Fitting a nanobody to a Floricoccus Nudix hydrolase domain

A phenylalanine sits on a helical surface of our target, a Nudix hydrolase domain-containing protein from Floricoccus, offering its ring to a binder. Every structure and every effect on binding described here is inferred by computation; none has been measured.

Target sequence: MNKSIIISDEESNNQSIKFSQVRNASRGIVLNDKNEILIEKFLKYNLYTLPGGGIENDEEPSKSFKREVLEEAGLRCEIIKQLPNVVELRNKQDYKQTNYCFLAKLCNKNVQNQNLDTHEEEDGLEISWYPLFEGIKILLYQIPETEQQKFLTLRDKIIIQQAIGDLFNNSNLFIK

Starting nanobody: EVQLVESGGGLVQAGGSLRLSCVASGITRDFYFLAWYRQPPGNERDWVATIFDDSQEYADSVKGRFTVSRDNAKNTLYLQMNSLEPEDTATYYCWDGFLDIWGQGTLVTVSS

The two are predicted to dock like this:
Amino acid sequence: MNKSIIISDEESNNQSIKFSQVRNASRGIVLNDKNEILIEKFLKYNLYTLPGGGIENDEEPSKSFKREVLEEAGLRCEIIKQLPNVVELRNKQDYKQTNYCFLAKLCNKNVQNQNLDTHEEEDGLEISWYPLFEGIKILLYQIPETEQQKFLTLRDKIIIQQAIGDLFNNSNLFIK
Amino acid sequence: EVQLVESGGGLVQAGGSLRLSCVASGITRDFYFLAWYRQPPGNERDWVATIFDDSQEYADSVKGRFTVSRDNAKNTLYLQMNSLEPEDTATYYCWDGFLDIWGQGTLVTVSS
């Protein structure tokens, strides 16, 4: 029963407004025991984001996030906690996206090769570990060039904001 | 060149209060990622408090006693420290997470 945080390109007049395009996605922060954060880069756009993707076949959001990390990075992770959902109201595009957000930690090394979809391959998806605060700087310093990119960068800022206390206390996340 | 300068440290008796200041030049107002750390004598530097945009977070050891805040007009980060304990004795540093730079520190000594 998580709170939702809403980001919108217009002041909302009515939360009951229907959108013709609706998507559910899972997204989140993955940490390892070297104080590093997992970040996606789309080479086509020179754009960095937190890992995630669309929820499939009515799967639970936490399972969706683990699947996305496994597919995109070949890594298994353990959910530490669920963060507030981030809801994007892209009114100009008649589009709503609900992001189910997680804080997770690496639990196993590579267990399979990447399994990128066609769209990810065309966009030049790369995924890498960054030192934690360098990665946060990258996500927040990049300058969005489009309205869509403004949504993505603000979404990721909010996700990090909801976890920022845990990120500063990272040693507690990897207690053996 | 951006520099961070802490001030306001000193000697205070247990139960007392201090307010630390960190003055910075060149910090933008679009986003704020600023923190206080402290280094007790002979120990590692420990996180104390963070401002991340308009939210504040605190280490468990200081929750309810310390308040971090910011004055945009003065480009200054503050740490209000109340109900001070001898265990709060440390050199206090401010850190800009965006630029990854540190101040030189200000010493706080809390006597019993």
């Amino acid at each position: 029963m998580n709170k939702s945080i809403i980001i919108s390109d217009e002041e909302s007049n009515n939360q009951s407004i229907k959108f013709s395009q609706v998507r559910n996605a899972s997204r989140g922060i993955v940490l390892n025991d070297k104080n590093e954060i997992l970040i996606e880069k789309f080479l086509k756009y020179n754009l960095y984001t937190l890992p995630g993707g669309g929820i499939e076949n009515d799967e639970e959001p936490s399972k969706s996030f683990k699947r996305e990390v496994l597919e995109e990075a070949g890594l298994r992770c353990e959910i530490i906690k669920q963060l507030p959902n981030v809801v994007e109201l892209r009114n100009k595009q008649d589009y709503k996206q609900t992001n189910y957000c997680f804080l997770a930690k690496l639990c196993n090394k590579n267990v399979q090769n990447q399994n990128l979809d066609t769209h990810e391959e065309e966009d030049g998806l790369e995924i890498s570990w960054y030192p934690l605060f360098e990665g946060i700087k990258i996500l927040l310093y990049q300058i969005p060039e489009t309205e869509q990119q403004k949504f993505l960068t603000l979404r990721d800022k909010i996700i990090i904001q909801q976890a920022i206390g845990d990120l500063f206390n990272n040693s507690n996340l990897f207690i053996k | 060149e951006v520099q961070l300068v802490e001030s306001g440290g000193g000697l205070v008796q247990a139960g007392g209060s201090l307010r630390l200041s960190c003055v910075a030049s060149g910090i933008t107002r679009d986003f704020y990622f600023l923190a206080w750390y402290r280094q007790p004598p002979g120990n590692e530097r420990d996180w104390v408090a963070t401002i991340f945009d308009d939210s504040q977070e605190y280490a468990d050891s200081v929750k309810g006693r310390f308040t971090v805040s910011r004055d945009n007009a003065k480009n200054t980060l503050y740490l209000q420290m109340n109900s001070l304990e001898p265990e709060d004795t440390a050199t206090y540093y401010c850190w800009d997470g965006f630029l990854d730079i540190w101040g030189q520190g200000t010493l706080v000594t809390v006597s019993s």

Numbering runs sequentially along each chain, not by an antibody scheme. That phenylalanine is the target's Phe168, and the starting nanobody surrounds it with Phe33, Ala35, Tyr37, Trp47, Thr50 and Trp95. Nearby, the target presents hydrophobic Phe133, Ile136, Leu140 and Ile164, along with the more polar Lys137, Tyr141, Lys157 and Gln161. Each design is made from the best design so far and compared with it.

What happens on changing the binder's Phe33 to His, in CDR1?

Result: Predicted affinity falls sharply. Phe33 lies against the target's Phe133, Ile136, Ile164 and Phe168, and with histidine no reliable binding pose emerges. A polar ring probably suits this oily patch poorly.

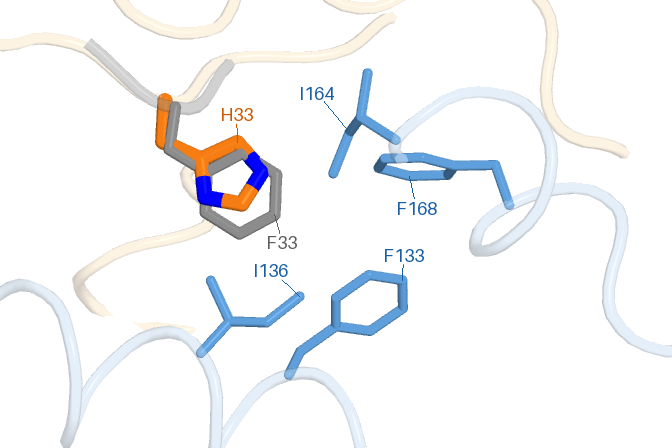
Phe33 to His, laid onto the earlier pose, with the old side chain gray, the new one orange, and target Phe133, Ile136, Ile164 and Phe168 blue. Each close-up shows one of several predicted models, with close polar atoms joined by dashes; the discussion ignores those that don't recur across predictions.

What about the binder's Ser55 to Phe, in CDR2?

Result: The mutation is predicted to be neutral, so serine stays. The ring gives up serine's hydrogen bond to target Gln161 and rests against Gln161 and Ile164. Elsewhere, binder Phe31 gains target Tyr141 while Phe33 loses Ile164, and these exchanges may cancel.

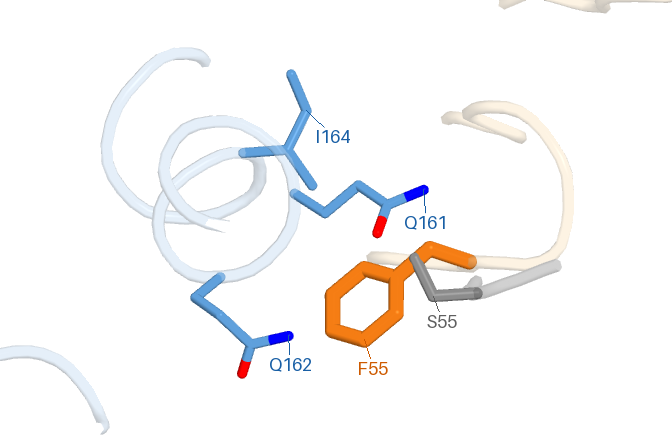
Ser55 to Phe, with target Gln161, Gln162 and Ile164.

How does CDR2 respond to Thr50 to Tyr together with Phe52 to Tyr?

Result: The pair is strongly disfavored by the calculation. Thr50 touches target Phe168, while Phe52 spans Ile136, Leu140, Ile160, Gln161 and Ile164. The variant cannot be placed with confidence. Crowding or a buried hydroxyl could be responsible, but neither mutation can be singled out.

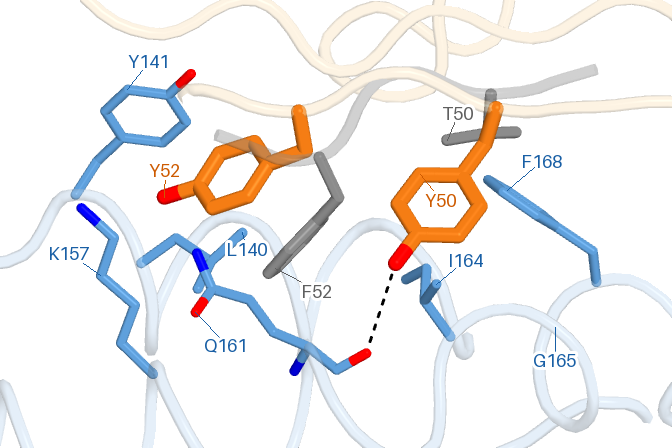
Thr50 to Tyr and Phe52 to Tyr, with target Leu140, Tyr141, Lys157, Gln161, Ile164, Gly165 and Phe168.

What does Phe98 to Tyr do in the binder's CDR3?

Result: It brings a predicted gain and is carried forward. The backbone hydrogen bond to target Lys137 remains, and the new side chain also meets target Tyr141. That added contact between aromatic residues plausibly explains the gain.

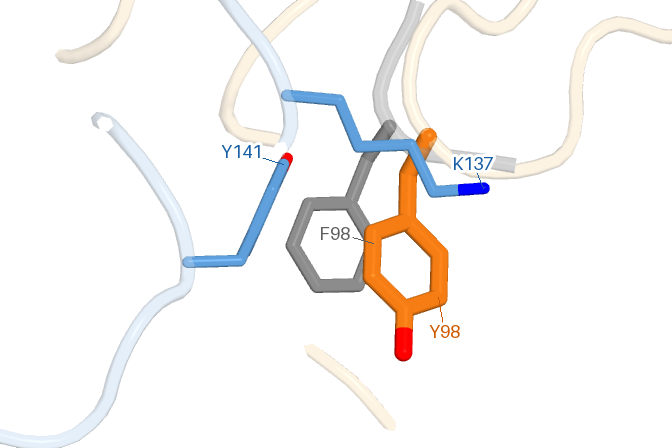
Phe98 to Tyr, with target Lys137 and Tyr141.

With Tyr98 in place, how does the binder's Ser55 to Phe fare?

Result: This design is inferior by the score and is set aside. Phe55 still touches target Gln161, but the hydrogen bonds to that glutamine from Ser55, Asp54 and the Phe52 backbone all disappear, as does Phe33's contact with target Ile164. The ring seems to offer too little in return.

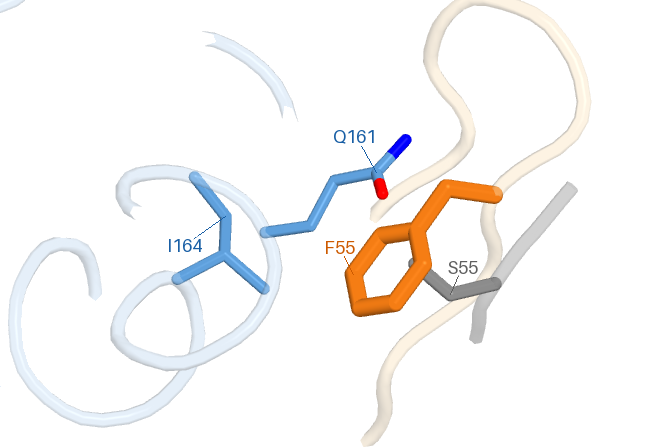
Ser55 to Phe, with target Gln161 and Ile164.

What follows from changing the binder's Thr50 to Arg?

Result: A large predicted loss. Threonine sits against target Phe168, and the arginine variant has no dependable pose. A long, charged side chain is probably hard to accommodate beside that ring.

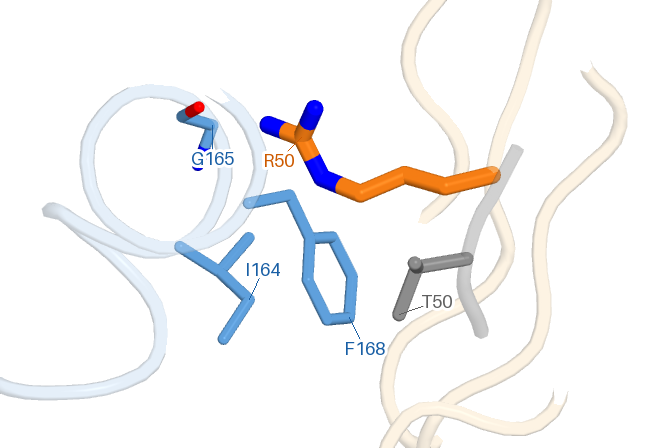
Thr50 to Arg, with target Ile164, Gly165 and Phe168.

And the binder's Phe52 to Val?

Result: Predicted affinity rises, making this the best design so far. Valine keeps only target Leu140 and Ile164 from the ring's contacts, and the nanobody shifts. Binder Tyr32 gains a backbone hydrogen bond to target Tyr141, and Phe33 trades Ile164 for Tyr141. Meanwhile, binder Asp53 stops packing against Lys157, and Asp54 loses its hydrogen bond to Gln161. The smaller residue may let CDR1 settle more favorably.

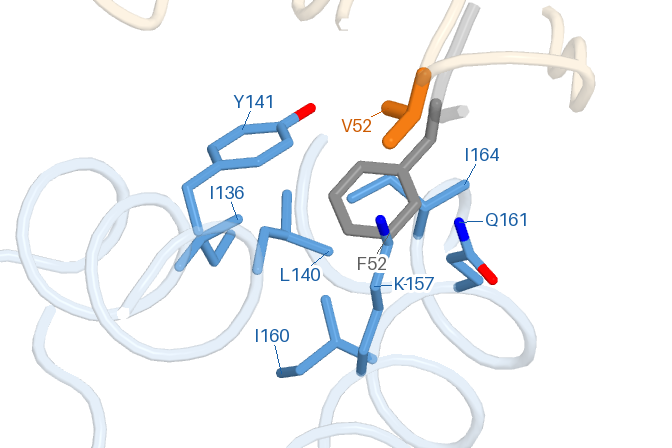
Phe52 to Val, with target Ile136, Leu140, Tyr141, Lys157, Ile160, Gln161 and Ile164.

What is the effect of Phe31 to Tyr, in CDR1?

Result: Predicted affinity is essentially unchanged, and Phe31 stays. Either ring leans on target Tyr141, so the hydroxyl appears to add little.

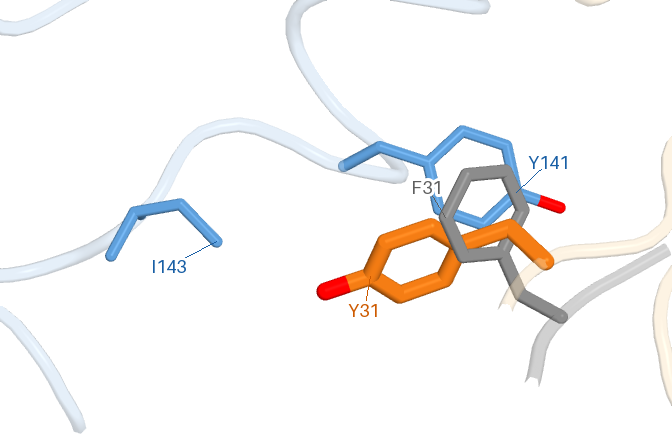
Phe31 to Tyr, with target Tyr141 and Ile143.

How does Asp100 to Asn play out in CDR3?

Result: The mutation is predicted to be deleterious and is not kept. Neither residue touches the target consistently. Elsewhere, binder Phe31 loses target Tyr141, while Phe33 gains Leu140, Trp47 gains Gly165 and Val52 gains a backbone hydrogen bond to Gln161. These contacts do not readily explain the loss.

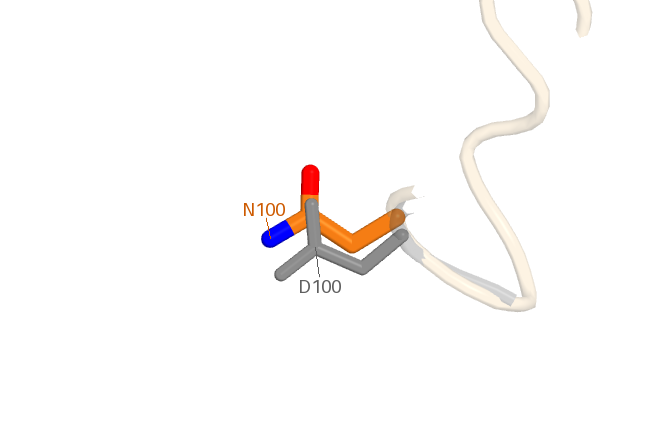
Asp100 to Asn, with no target residue close enough to be drawn.

What if CDR2 takes both Thr50 to Val and Ser55 to Phe?

Result: The design is about level by the score, and neither mutation is adopted. Val50 keeps target Phe168 and adds Ile164. Phe55 reaches Gln161 and Gln162, where serine has no lasting contact in the current pose. Extra contact evidently need not raise predicted affinity.

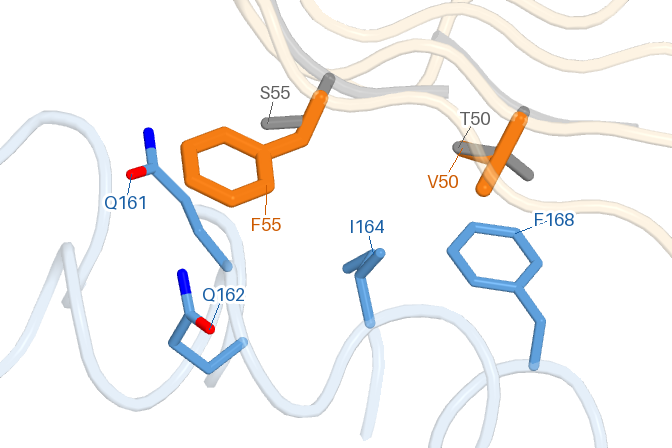
Thr50 to Val and Ser55 to Phe, with target Gln161, Gln162, Ile164 and Phe168.

What comes of Phe31 to Leu in CDR1 with Glu57 to Phe in CDR2?

Result: Predicted affinity falls steeply. Beforehand, Phe31 touches target Tyr141 and Glu57 lies over Ile164 and Gly165; afterward, no trustworthy pose is found. A rigid ring at 57 might crowd the helix, though this design does not separate the two mutations.

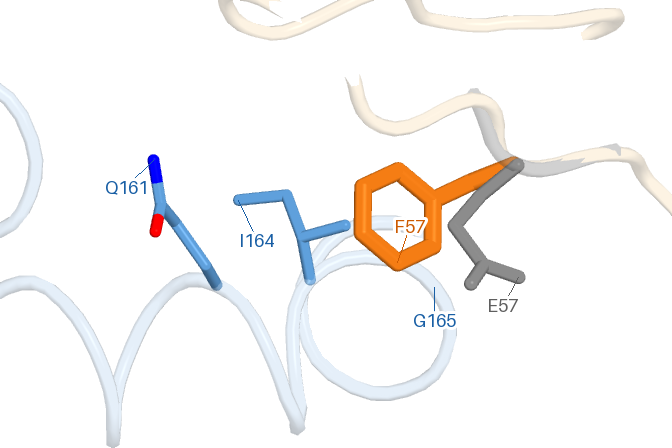
Glu57 to Phe, laid onto the earlier pose, with target Gln161, Ile164 and Gly165.

How about the binder's Thr50 to Val with Glu57 to Thr?

Result: The pair is favored by the calculation, and both are carried forward. Val50 replaces a hydroxyl with a methyl and touches target Ile164 as well as Phe168. Thr57 keeps Ile164 but releases Gly165. Binder Trp47 now meets that glycine and hydrogen bonds to target Asn169, while Phe33 gains Leu140. Compact, uncharged side chains may let this face sit more snugly against the helix.

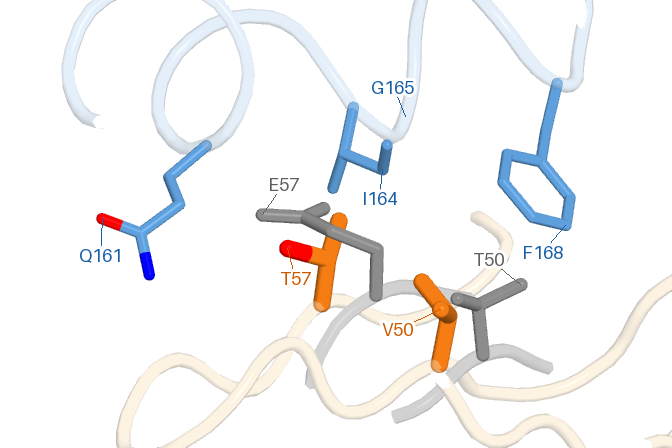
Thr50 to Val and Glu57 to Thr, with target Gln161, Ile164, Gly165 and Phe168.

Where does the binder's Phe33 to Leu lead?

Result: It is predicted to be neutral, and Phe33 remains. The ring contacts target Phe133, Ile136, Leu140, Tyr141 and Phe168, whereas leucine only grazes Ile136, Leu140 and Tyr141. Binder Tyr32 replaces Phe31 against Tyr141, and Asp54 regains its hydrogen bond to target Gln161, which may compensate. A smaller hydrophobic residue appears tolerable here.

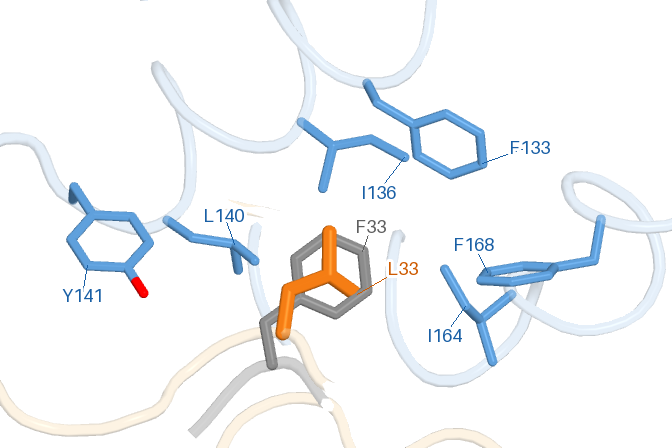
Phe33 to Leu, with target Phe133, Ile136, Leu140, Tyr141, Ile164 and Phe168.

What happens when the binder combines Arg29 to Ser, Phe31 to Leu, Ser55 to Gly and Tyr98 to Leu?

Result: The set gives a predicted loss and is dropped. Position 29 has no stable target contact either way, and Gly55 loses serine's contact with target Gln161. Both leucines still touch target Tyr141, and Leu98 adds packing against Lys137 while keeping the backbone hydrogen bond. Losing aromatic partners for Tyr141 or loosening CDR2 could matter, but the cause is not isolated.

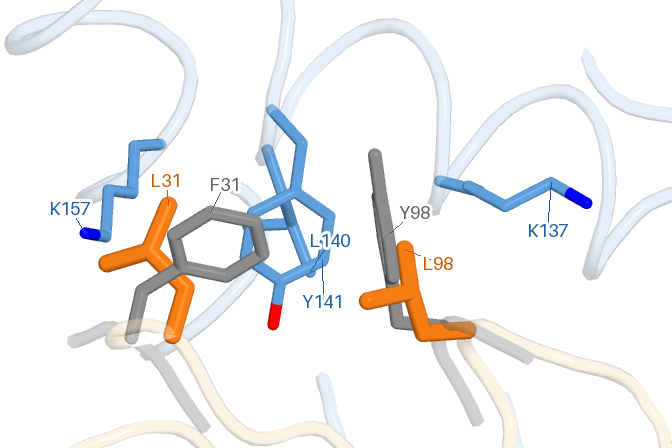
Tyr98 to Leu and Phe31 to Leu, with target Lys137, Leu140, Tyr141 and Lys157.

How does the binder respond to Phe33 to Arg?

Result: The design is far inferior by the score. Phe33 occupies the patch running from target Phe133 and Phe168 to Tyr141, and with arginine no convincing pose is found. Burying a charge among these largely hydrophobic residues is probably costly.

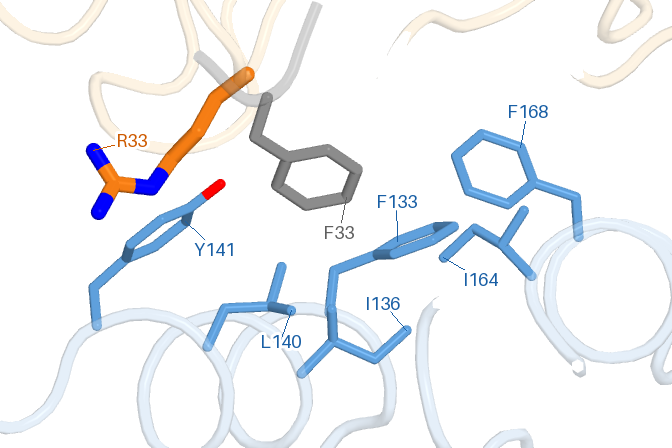
Phe33 to Arg, laid onto the earlier pose, with target Phe133, Ile136, Leu140, Tyr141, Ile164 and Phe168.

What do the binder's Asp30 to Glu, Val52 to Ile, Ser55 to Phe and Asp100 to Asn do together?

Result: The combination is predicted to be beneficial and is kept. Ile52 preserves valine's current contacts with target Leu140, Gln161 and Ile164, including a backbone hydrogen bond to Gln161. Phe55 extends beyond Gln161 to Gln162 and Ile164. Glu30 just brushes target Tyr141, and Asn100 makes no consistent contact. Binder Ala35 gains Phe168, Phe31 leaves Tyr141, and Tyr32 swaps its backbone hydrogen bond to Tyr141 for packing. Broader CDR2 coverage may help, but no single mutation can take the credit.

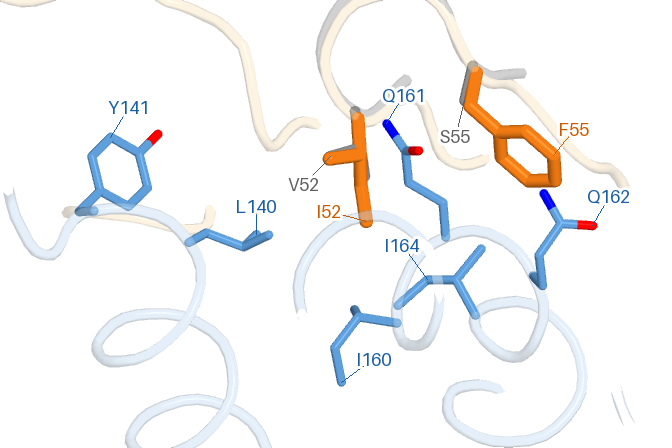
Val52 to Ile and Ser55 to Phe, with target Leu140, Tyr141, Ile160, Gln161, Gln162 and Ile164.

This design is the best overall, far superior to the start by the score and with a confidently predicted interface. It differs from the starting nanobody by Glu30, Val50, Ile52, Phe55, Thr57, Tyr98 and Asn100.

Final nanobody: EVQLVESGGGLVQAGGSLRLSCVASGITREFYFLAWYRQPPGNERDWVAVIIDDFQTYADSVKGRFTVSRDNAKNTLYLQMNSLEPEDTATYYCWDGYLNIWGQGTLVTVSS

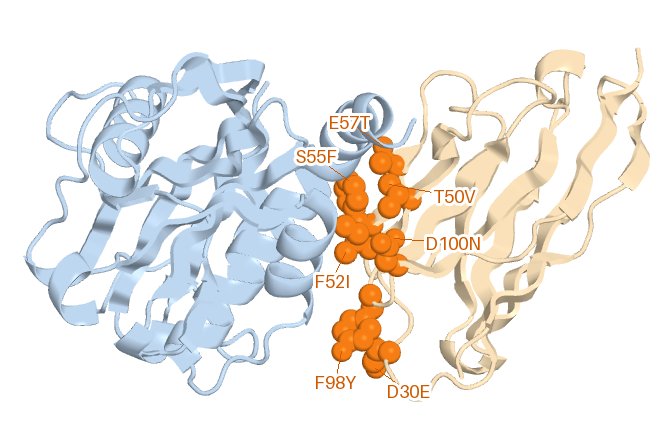
The final complex, with the target pale blue, the binder pale orange and the side chains that differ from the start as orange spheres.

The predictions favor a hydrophobic enclosure for target Phe168, built from binder Phe33, Ala35, Tyr37, Trp47, Val50 and Trp95. Position 33 prefers a nonpolar side chain, with phenylalanine and leucine about equal. Beside target Ile164, compact branched residues do best: valine or isoleucine at binder position 52, and valine at 50 paired with threonine at 57.

Around that core, the calculations favor aromatic company for target Tyr141, notably binder Tyr98. The final model also has polar links from the binder's Tyr98 backbone to Lys137, Arg29 to Tyr141, Tyr32 to the Leu140 backbone, Asp53 to Lys157, the Ile52 backbone to Gln161 and Trp47 to Asn169. Binder Phe55 and Asn100 belong to the best design, yet neither brings a predicted gain alone.

The predictions argue most clearly against histidine or arginine at binder position 33 and arginine at 50. Large rings at 50 or 57 also look risky, although each is tested only alongside another mutation.